Side-chain substitutions in a minibinder against a Streptomyces DUF5753 domain-containing protein

The starting design was a 63-residue helical minibinder, which lay against a Streptomyces DUF5753 domain-containing protein through its first helix, third helix and C-terminal tail. All structures and effects on binding were computed, and none was measured.

Target: MAAHFEAALALEQQASVIREFALSFVPGILQTEAYADAVLRDAAYPPLGKEERARAVATRLDRARILTDPVNPVVWALIDEAVLRRPVGGPEVMADQIMHLVRLVEGERVRVHVVPLSLGGHPLMVSMVSLMWFEDQPPVVYVEALHTGTVHDEPALVERFQATYHLVLGDSLPQKESLALMRSIAKDYGHHE

Starting binder: SRREEIMEKALEALKEQGDESYDELKEAYDEWKKDPNDKEAYRVVFQIAIVALFSKYYPEYFI

Structure prediction before any mutation:
Amino acid sequence: MAAHFEAALALEQQASVIREFALSFVPGILQTEAYADAVLRDAAYPPLGKEERARAVATRLDRARILTDPVNPVVWALIDEAVLRRPVGGPEVMADQIMHLVRLVEGERVRVHVVPLSLGGHPLMVSMVSLMWFEDQPPVVYVEALHTGTVHDEPALVERFQATYHLVLGDSLPQKESLALMRSIAKDYGHHE
Amino acid sequence: SRREEIMEKALEALKEQGDESYDELKEAYDEWKKDPNDKEAYRVVFQIAIVALFSKYYPEYFI
């Protein structure tokens, strides 16, 4: 793994809580290998060569090491329903990806809430964000846009992102209903029990 | 220490990339090492590192 990715991973591992909002793709730390490959094949620009894509997939999967600690960080994901209904990699890859999320939730390592399409628009819909809290450091927000990302650490702005996240979480499906919906969508893609 | 290992990785990464934040991080790191128990000095080091690494290099990592 390249030095800058190892350094970024080490800093991310210092978080006590991570709260993600997924607008377009399943969050990277929650991706299966096949889904990650499809994401990088479809979305990387300039396009990656086969070996380069394989290394990027491996790096993406390595990031999931943050989940090996059973307690910290506490990980939440707000996932827009549209993410689940976009068949990245095709129906079979997508079904497996959704069931991977279900297993993480059932294993109590991650909390997932689905933001339903019936809600319509909402304030987080502008971009993908990752909110990070630390025990001994101020919280930060990472905001991702096409070909760029921004870290915000100014307290008033960070608090505005946190309040926005809380509002949308309050309008999202409870975890039990989110699980039921995820299972239903996976079944629609052809998942067999 | 674990904190030293993390920040030495951050310094190496910024140096490798020719990142303009390297000098600022190095100065803060050297100051913190004079008293590793200084929580405020470490907070400065951490803040510089996370802003530099996440803003410039983390996008390739998140999607």

The binder's Ile6, Phe46, Ile50, Leu53 and Phe54 covered a largely hydrophobic surface formed by the target's N-terminal helix, around Leu11, and its Met132, Phe134 and Val151. Binder Arg3 paired with target Asp136, Tyr58 hydrogen-bonded to target Glu12 and Arg63, and the tail reached target Tyr142 and Phe25. Each candidate was made from, and compared with, the best design so far, called the parent. Substitutions always refer to the binder.

Introducing F46S and A49W into the third helix greatly decreased predicted affinity. Phe46 had rested against target Leu11, Phe134 and Gln137, while Ala49 had only grazed Leu11. The candidate had no reliable docked structure, so its contacts could not be read. Removing a ring from a hydrophobic patch and adding a bulky one nearby could each have been responsible.

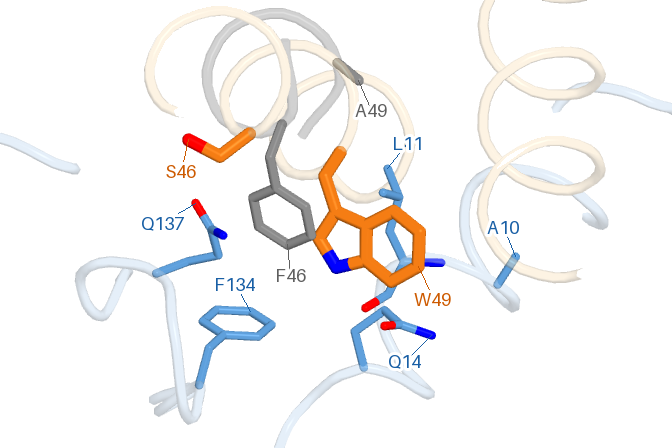
F46S and A49W laid onto the parent's pose near target Leu11, Phe134 and Gln137, with old side chains gray, new ones orange and target residues blue. These views use one predicted model apiece and draw its polar contacts as dashes; the discussion ignores those that don't recur across predictions.

When Q47R and F62L were introduced into the parent, predicted binding improved. In the third helix, Gln47's hydrogen bond to target Asp153 became a salt bridge from Arg47, a natural match for an acidic partner. In the tail, Leu62 kept the phenylalanine's contact with target Tyr142 and exchanged Ser130 for Glu144. The charge pair was a plausible source of the gain, though it was not tested alone. Both substitutions were carried forward.

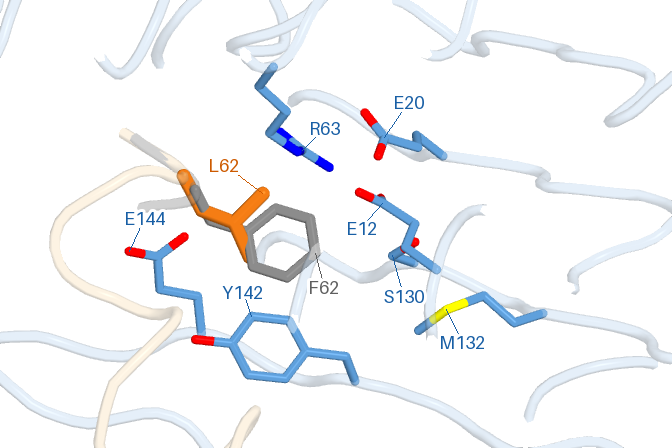
F62L beside target Ser130, Tyr142 and Glu144.

The next mutant carried I6L and A10L in the first helix, and its modelled binding was sharply diminished. Leu6 still touched target Ala10 and Leu11 but no longer Gln14, and the binder's new Leu10 pressed on target Ala7, which its alanine had hardly reached. Binder Ala13 lost target Ala3, and Phe54 lost target Ala8, suggesting that the added bulk disturbed a close fit between helices.

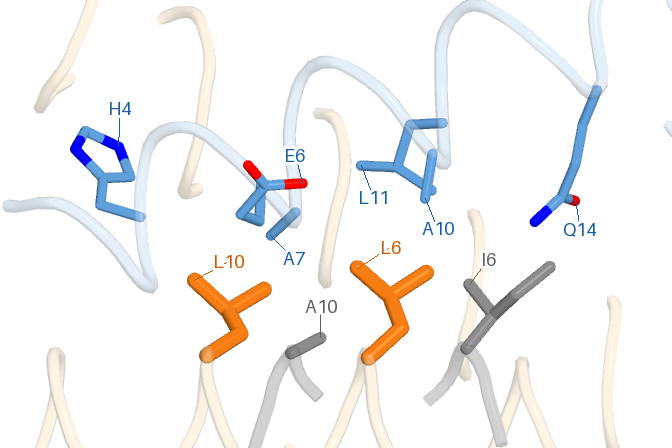
I6L and A10L against target Ala7, Ala10, Leu11 and Gln14.

Computed against the parent, A13M, Y42M and R43K were strongly negative for binding. Met13 kept target His4 but lost Ala3. Early in the third helix, Met42 found no lasting partner where tyrosine had lain against target Gln137, while Lys43 shifted from target Pro138 to Asp136 and Gln137. The lysine's new contacts apparently did not offset the losses.

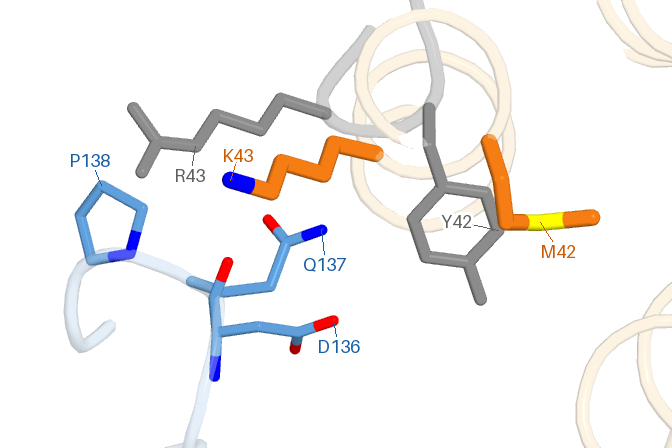
R43K and Y42M near target Asp136, Gln137 and Pro138.

Introducing A13H and Y42F lowered predicted affinity considerably. No dependable pose emerged to show what became of Ala13's contacts with target Ala3 and His4, or Tyr42's with Gln137. Histidine may have been too large for the alanine's place, but the missing tyrosine hydroxyl could not be excluded as a cause.

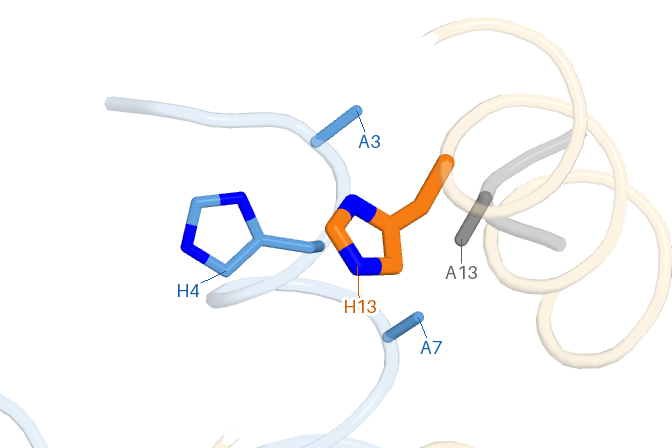
A13H beside target Ala3, His4 and Ala7.

With R2E, P59H and I63L, binding was predicted to improve. Position 2 remained on the fringe, near target Gln14. Late in the third helix, Pro59 had simply rested on target Tyr142 and Thr148. His59 hydrogen-bonded to target Glu144 and the backbone of His147 and Thr148, and its own backbone bonded to Tyr142. Proline can donate no hydrogen bond, so histidine probably suited this polar edge better. Terminal Leu63 traded target Glu144 for Phe25 and kept its backbone bond to Arg60. Although binder Arg3 lost its salt bridge, the candidate became the parent.

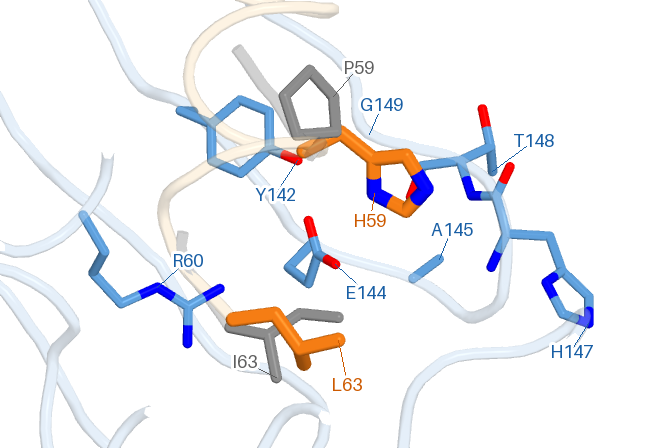
I63L and P59H with target Arg60, Tyr142, Glu144, His147 and Thr148.

A mutant combining R3M, Q17L and Y58W showed diminished binding in the model. Met3 gave up arginine's marginal approach to target Asp136 and Gln137, and Leu17 stayed against target His4 without glutamine's hydrogen bond. Trp58 spread onto target Phe5, Ala8 and Leu9 but lost the hydrogen bond to Glu12. All the replacements were more hydrophobic, and the extra packing seemingly did not repay the lost polar interactions.

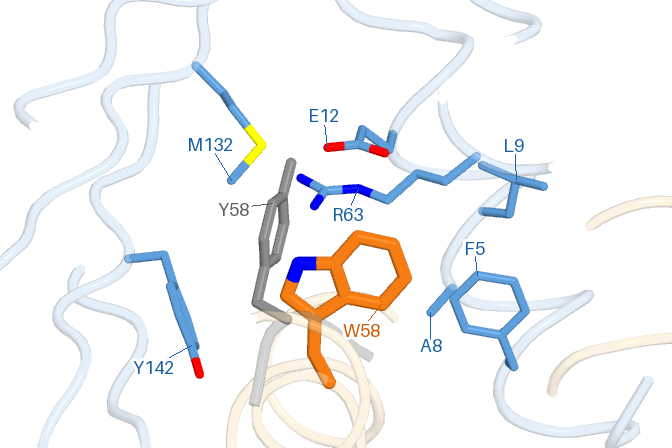
Y58W among target Phe5, Ala8, Leu9, Glu12, Arg63 and Tyr142.

The computed outcome of L53I alone was positive for binding. In the middle of the third helix, leucine had contacted target His4, Ala7 and Ala8. Isoleucine kept both alanines and exchanged His4 for Leu11. Its branch close to the backbone probably fitted this shallow hydrophobic surface better. Binder Arg3 also regained target Asp136, and Ile6 regained Gln14. Ile53 was retained.

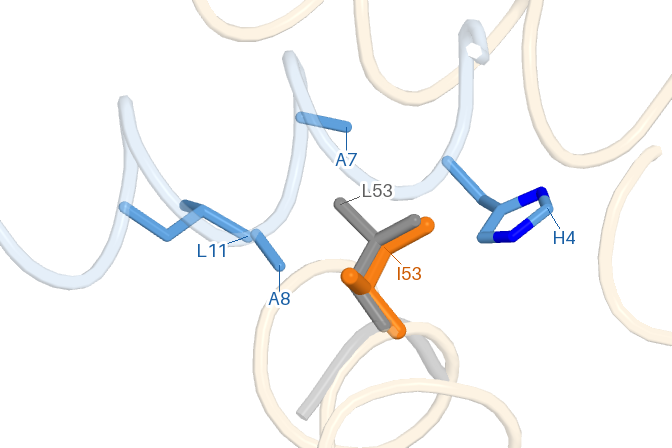
L53I against target His4, Ala7, Ala8 and Leu11.

Introducing F46M, R47Q and Y57F into the third helix caused a large drop in predicted affinity. Met46 kept the phenylalanine's partners and added target Gln14, Gln47 reduced the salt bridge with target Asp153 to a hydrogen bond, and Phe57 moved from target His4 to Phe5 and Ala8. Binder Tyr42 also lost target Gln137. The missing charge fitted the earlier result at position 47, but any of these changes could have contributed.

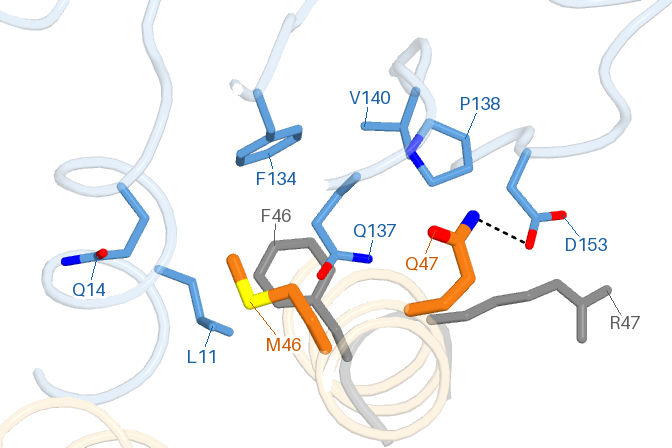
F46M and R47Q near target Leu11, Phe134, Gln137 and Asp153.

When I6V and I50L entered the parent, modelled binding declined. The shorter Val6 held target Ala10 and Leu11 but fell short of Gln14, and Leu50 left target Phe134 for Val140. Even these conservative changes redirected the packing, although their separate costs were unknown.

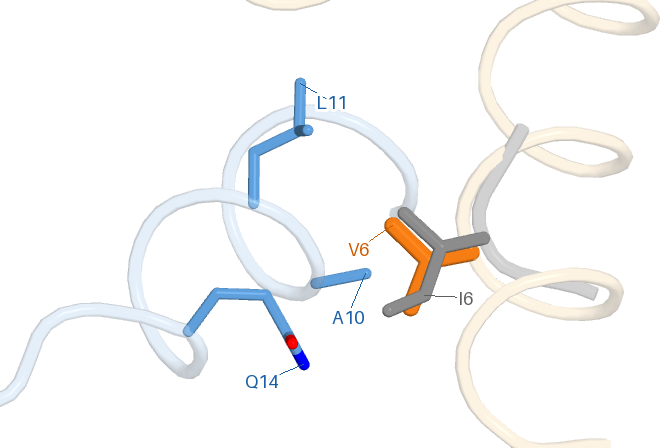
I6V facing target Ala10, Leu11 and Gln14.

In the mutant with F46L, Y58D and H59K, predicted binding was greatly diminished. Leu46 retained only target Phe134, and Asp58 held none of tyrosine's contacts with target Glu12, Arg63, Met132 and Tyr142. Lys59 left target His147 and Thr148 to pair with Glu12, which brought it close to the like-charged Arg63. The whole binder shifted, so the damage could not be assigned to one site.

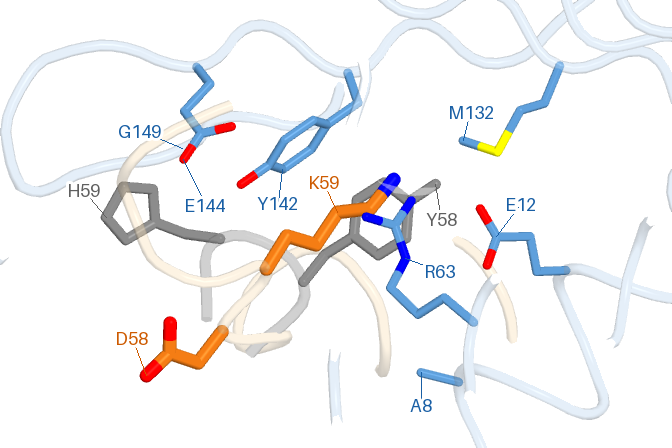
H59K and Y58D near target Glu12, Arg63, Met132 and Tyr142.

Relative to the parent, A13L and L62M were computed to be negative for binding. Leu13 touched target His4 but lost Ala3, as methionine had, again suggesting little room there. Met62 stayed on target Tyr142 but lacked the backbone hydrogen bond that Leu62 had made with Gly28.

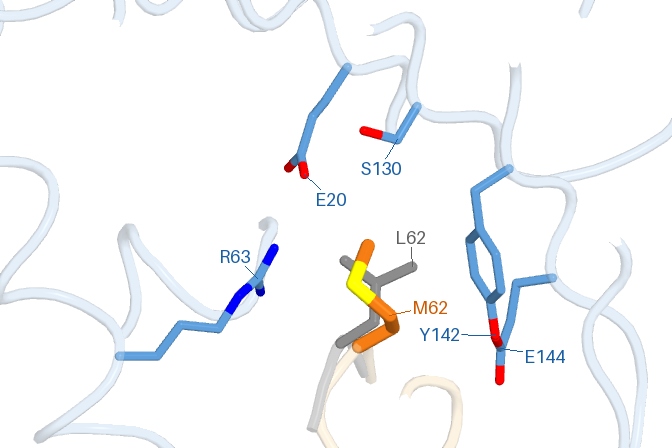
L62M beside target Ser130, Tyr142 and Glu144.

Introducing S55N and E60P decreased expected affinity. Asn55 reproduced serine's hydrogen bond to the backbone of target Val151. Pro60 replaced glutamate's hydrogen bond to target His4 with a backbone bond to Arg60, while binder Tyr61 lost its packing on His4 and Leu62 its bond to Gly28. Proline may have constrained the end of the helix and displaced the tail.

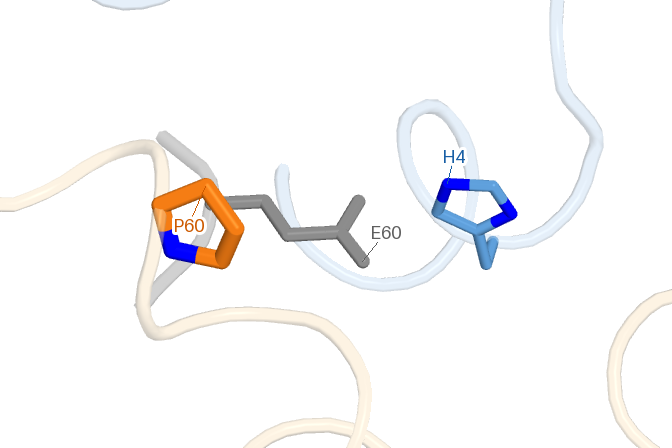
E60P near target His4.

Once K9M, V51N and Y61W were introduced, predicted binding declined. Met9 added target Glu6 to lysine's contact with Ala7, and Asn51 touched target Val151 and hydrogen-bonded to Asp153, both of which valine had only brushed. Trp61 kept target Phe5 and exchanged His4 and Thr59 for Leu9, Arg60 and Arg63, while binder Leu62 again lost Gly28. With gains alongside losses, the contacts did not clearly explain the result.

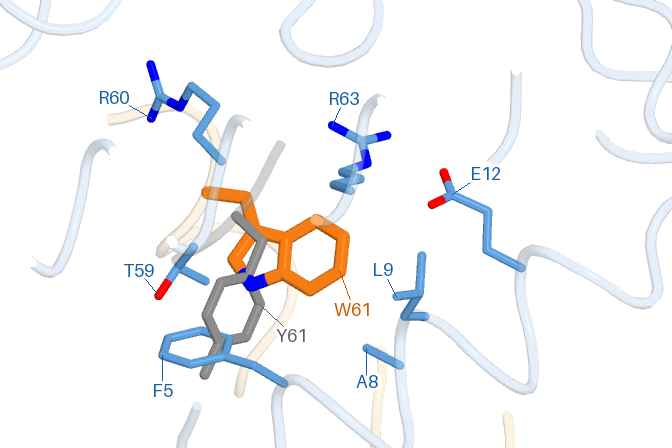
Y61W among target Phe5, Leu9, Thr59, Arg60 and Arg63.

A mutant pairing S55N with L62F had enhanced binding in the prediction. Asn55 again preserved the bond to target Val151. Phe62 gave up leucine's bond to target Gly28, but spread from Tyr142 across Glu20, Met128, Ser130 and Glu144, and its backbone bonded to Arg63. This restored the starting residue, which now covered more surface, perhaps because its neighbours at 59 and 63 had changed. The ring was the likelier contributor, though it was not isolated. Both substitutions passed into the parent.

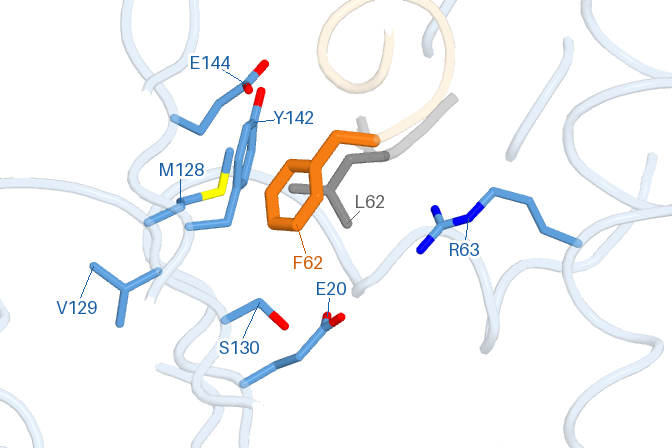
L62F against target Glu20, Met128, Ser130, Tyr142 and Glu144.

Computed against this parent, R43Y and L63D were heavily negative for binding. Tyr43 lay on target Gln137 and Pro138, whereas arginine had scarcely engaged that loop. Asp63 kept target Met128 and Arg60 and gained Pro27 and a hydrogen bond to Gly28, but lost Phe25. Placing a carboxylate on a hydrophobic patch may have cost more than the new contacts returned.

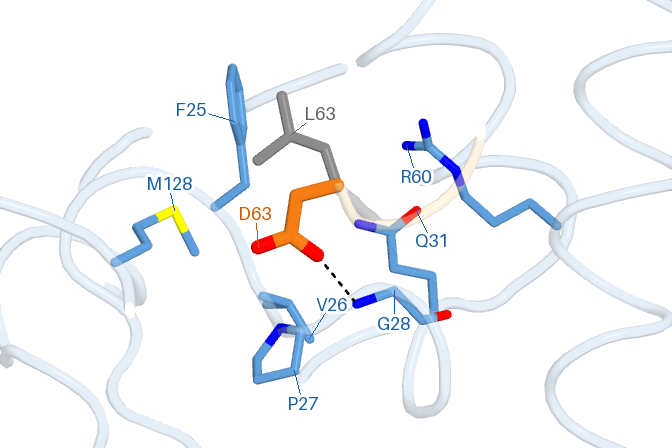
L63D near target Phe25, Pro27, Gly28, Arg60 and Met128.

Introducing I50L, V51K and Y58G left predicted affinity essentially unchanged, and the parent was kept. Leu50 moved from target Phe134 to Leu11 and Val140, and Lys51 kept target Val151 while adding a salt bridge to Asp153. Gly58 lost tyrosine's hydrogen bonds to target Glu12 and Arg63 and nearly all its packing. Binder Phe54 now reached target Tyr142, which may have compensated. Despite its extensive contacts, Tyr58 was dispensable in this combination.

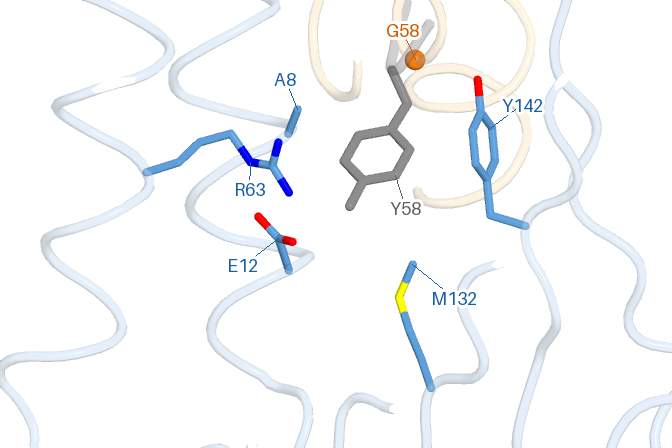
Y58G beside target Glu12, Arg63, Met132 and Tyr142.

When V51K was introduced alone, modelled binding held about steady. Lysine gave up valine's packing on target Val151 for a salt bridge to Asp153. That aspartate was already paired with binder Arg47, so another positive charge probably had little to add. The substitution was not kept.

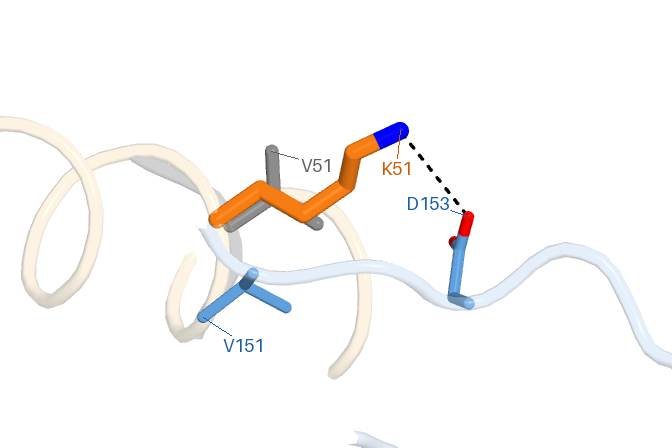
V51K next to target Val151 and Asp153.

The best design overall was the parent established by S55N and L62F, and it was predicted to bind far better than the start, with a confidently modelled interface. Its net substitutions were R2E, Q47R, L53I, S55N, P59H and I63L.

Final binder: SEREEIMEKALEALKEQGDESYDELKEAYDEWKKDPNDKEAYRVVFRIAIVAIFNKYYHEYFL

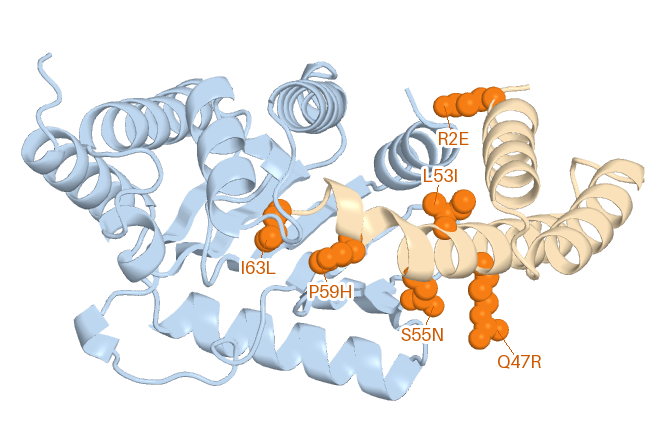
The final complex, with the target pale blue, the binder pale orange and side chains differing from the start as orange spheres.

For this target, the predictions favored a closely fitted hydrophobic centre, with binder Ile6, Phe46, Ile50, Ile53 and Phe54 covering the surface around target Leu11, Met132 and Phe134. Only isoleucine at 53 was shown to help on its own, and the other preferences were inferred from combined substitutions or contacts. Around that centre, the predictions favored arginine at 47 for target Asp153, a small polar residue at 55 for the Val151 backbone, and histidine at 59 for Glu144 and Thr148. The tail did best with phenylalanine at 62 over target Tyr142 and leucine at 63 against Phe25 and Met128. Positions 51 and 58 allowed some latitude, although candidates with tryptophan or aspartate at 58 fared worse.

The predictions argued against enlarging the binder's alanines at 10, 13 and 49, replacing its Ile6, Tyr42 or Phe46, or placing proline at 60 or an acid at 63. An added contact or salt bridge did not by itself improve predicted binding.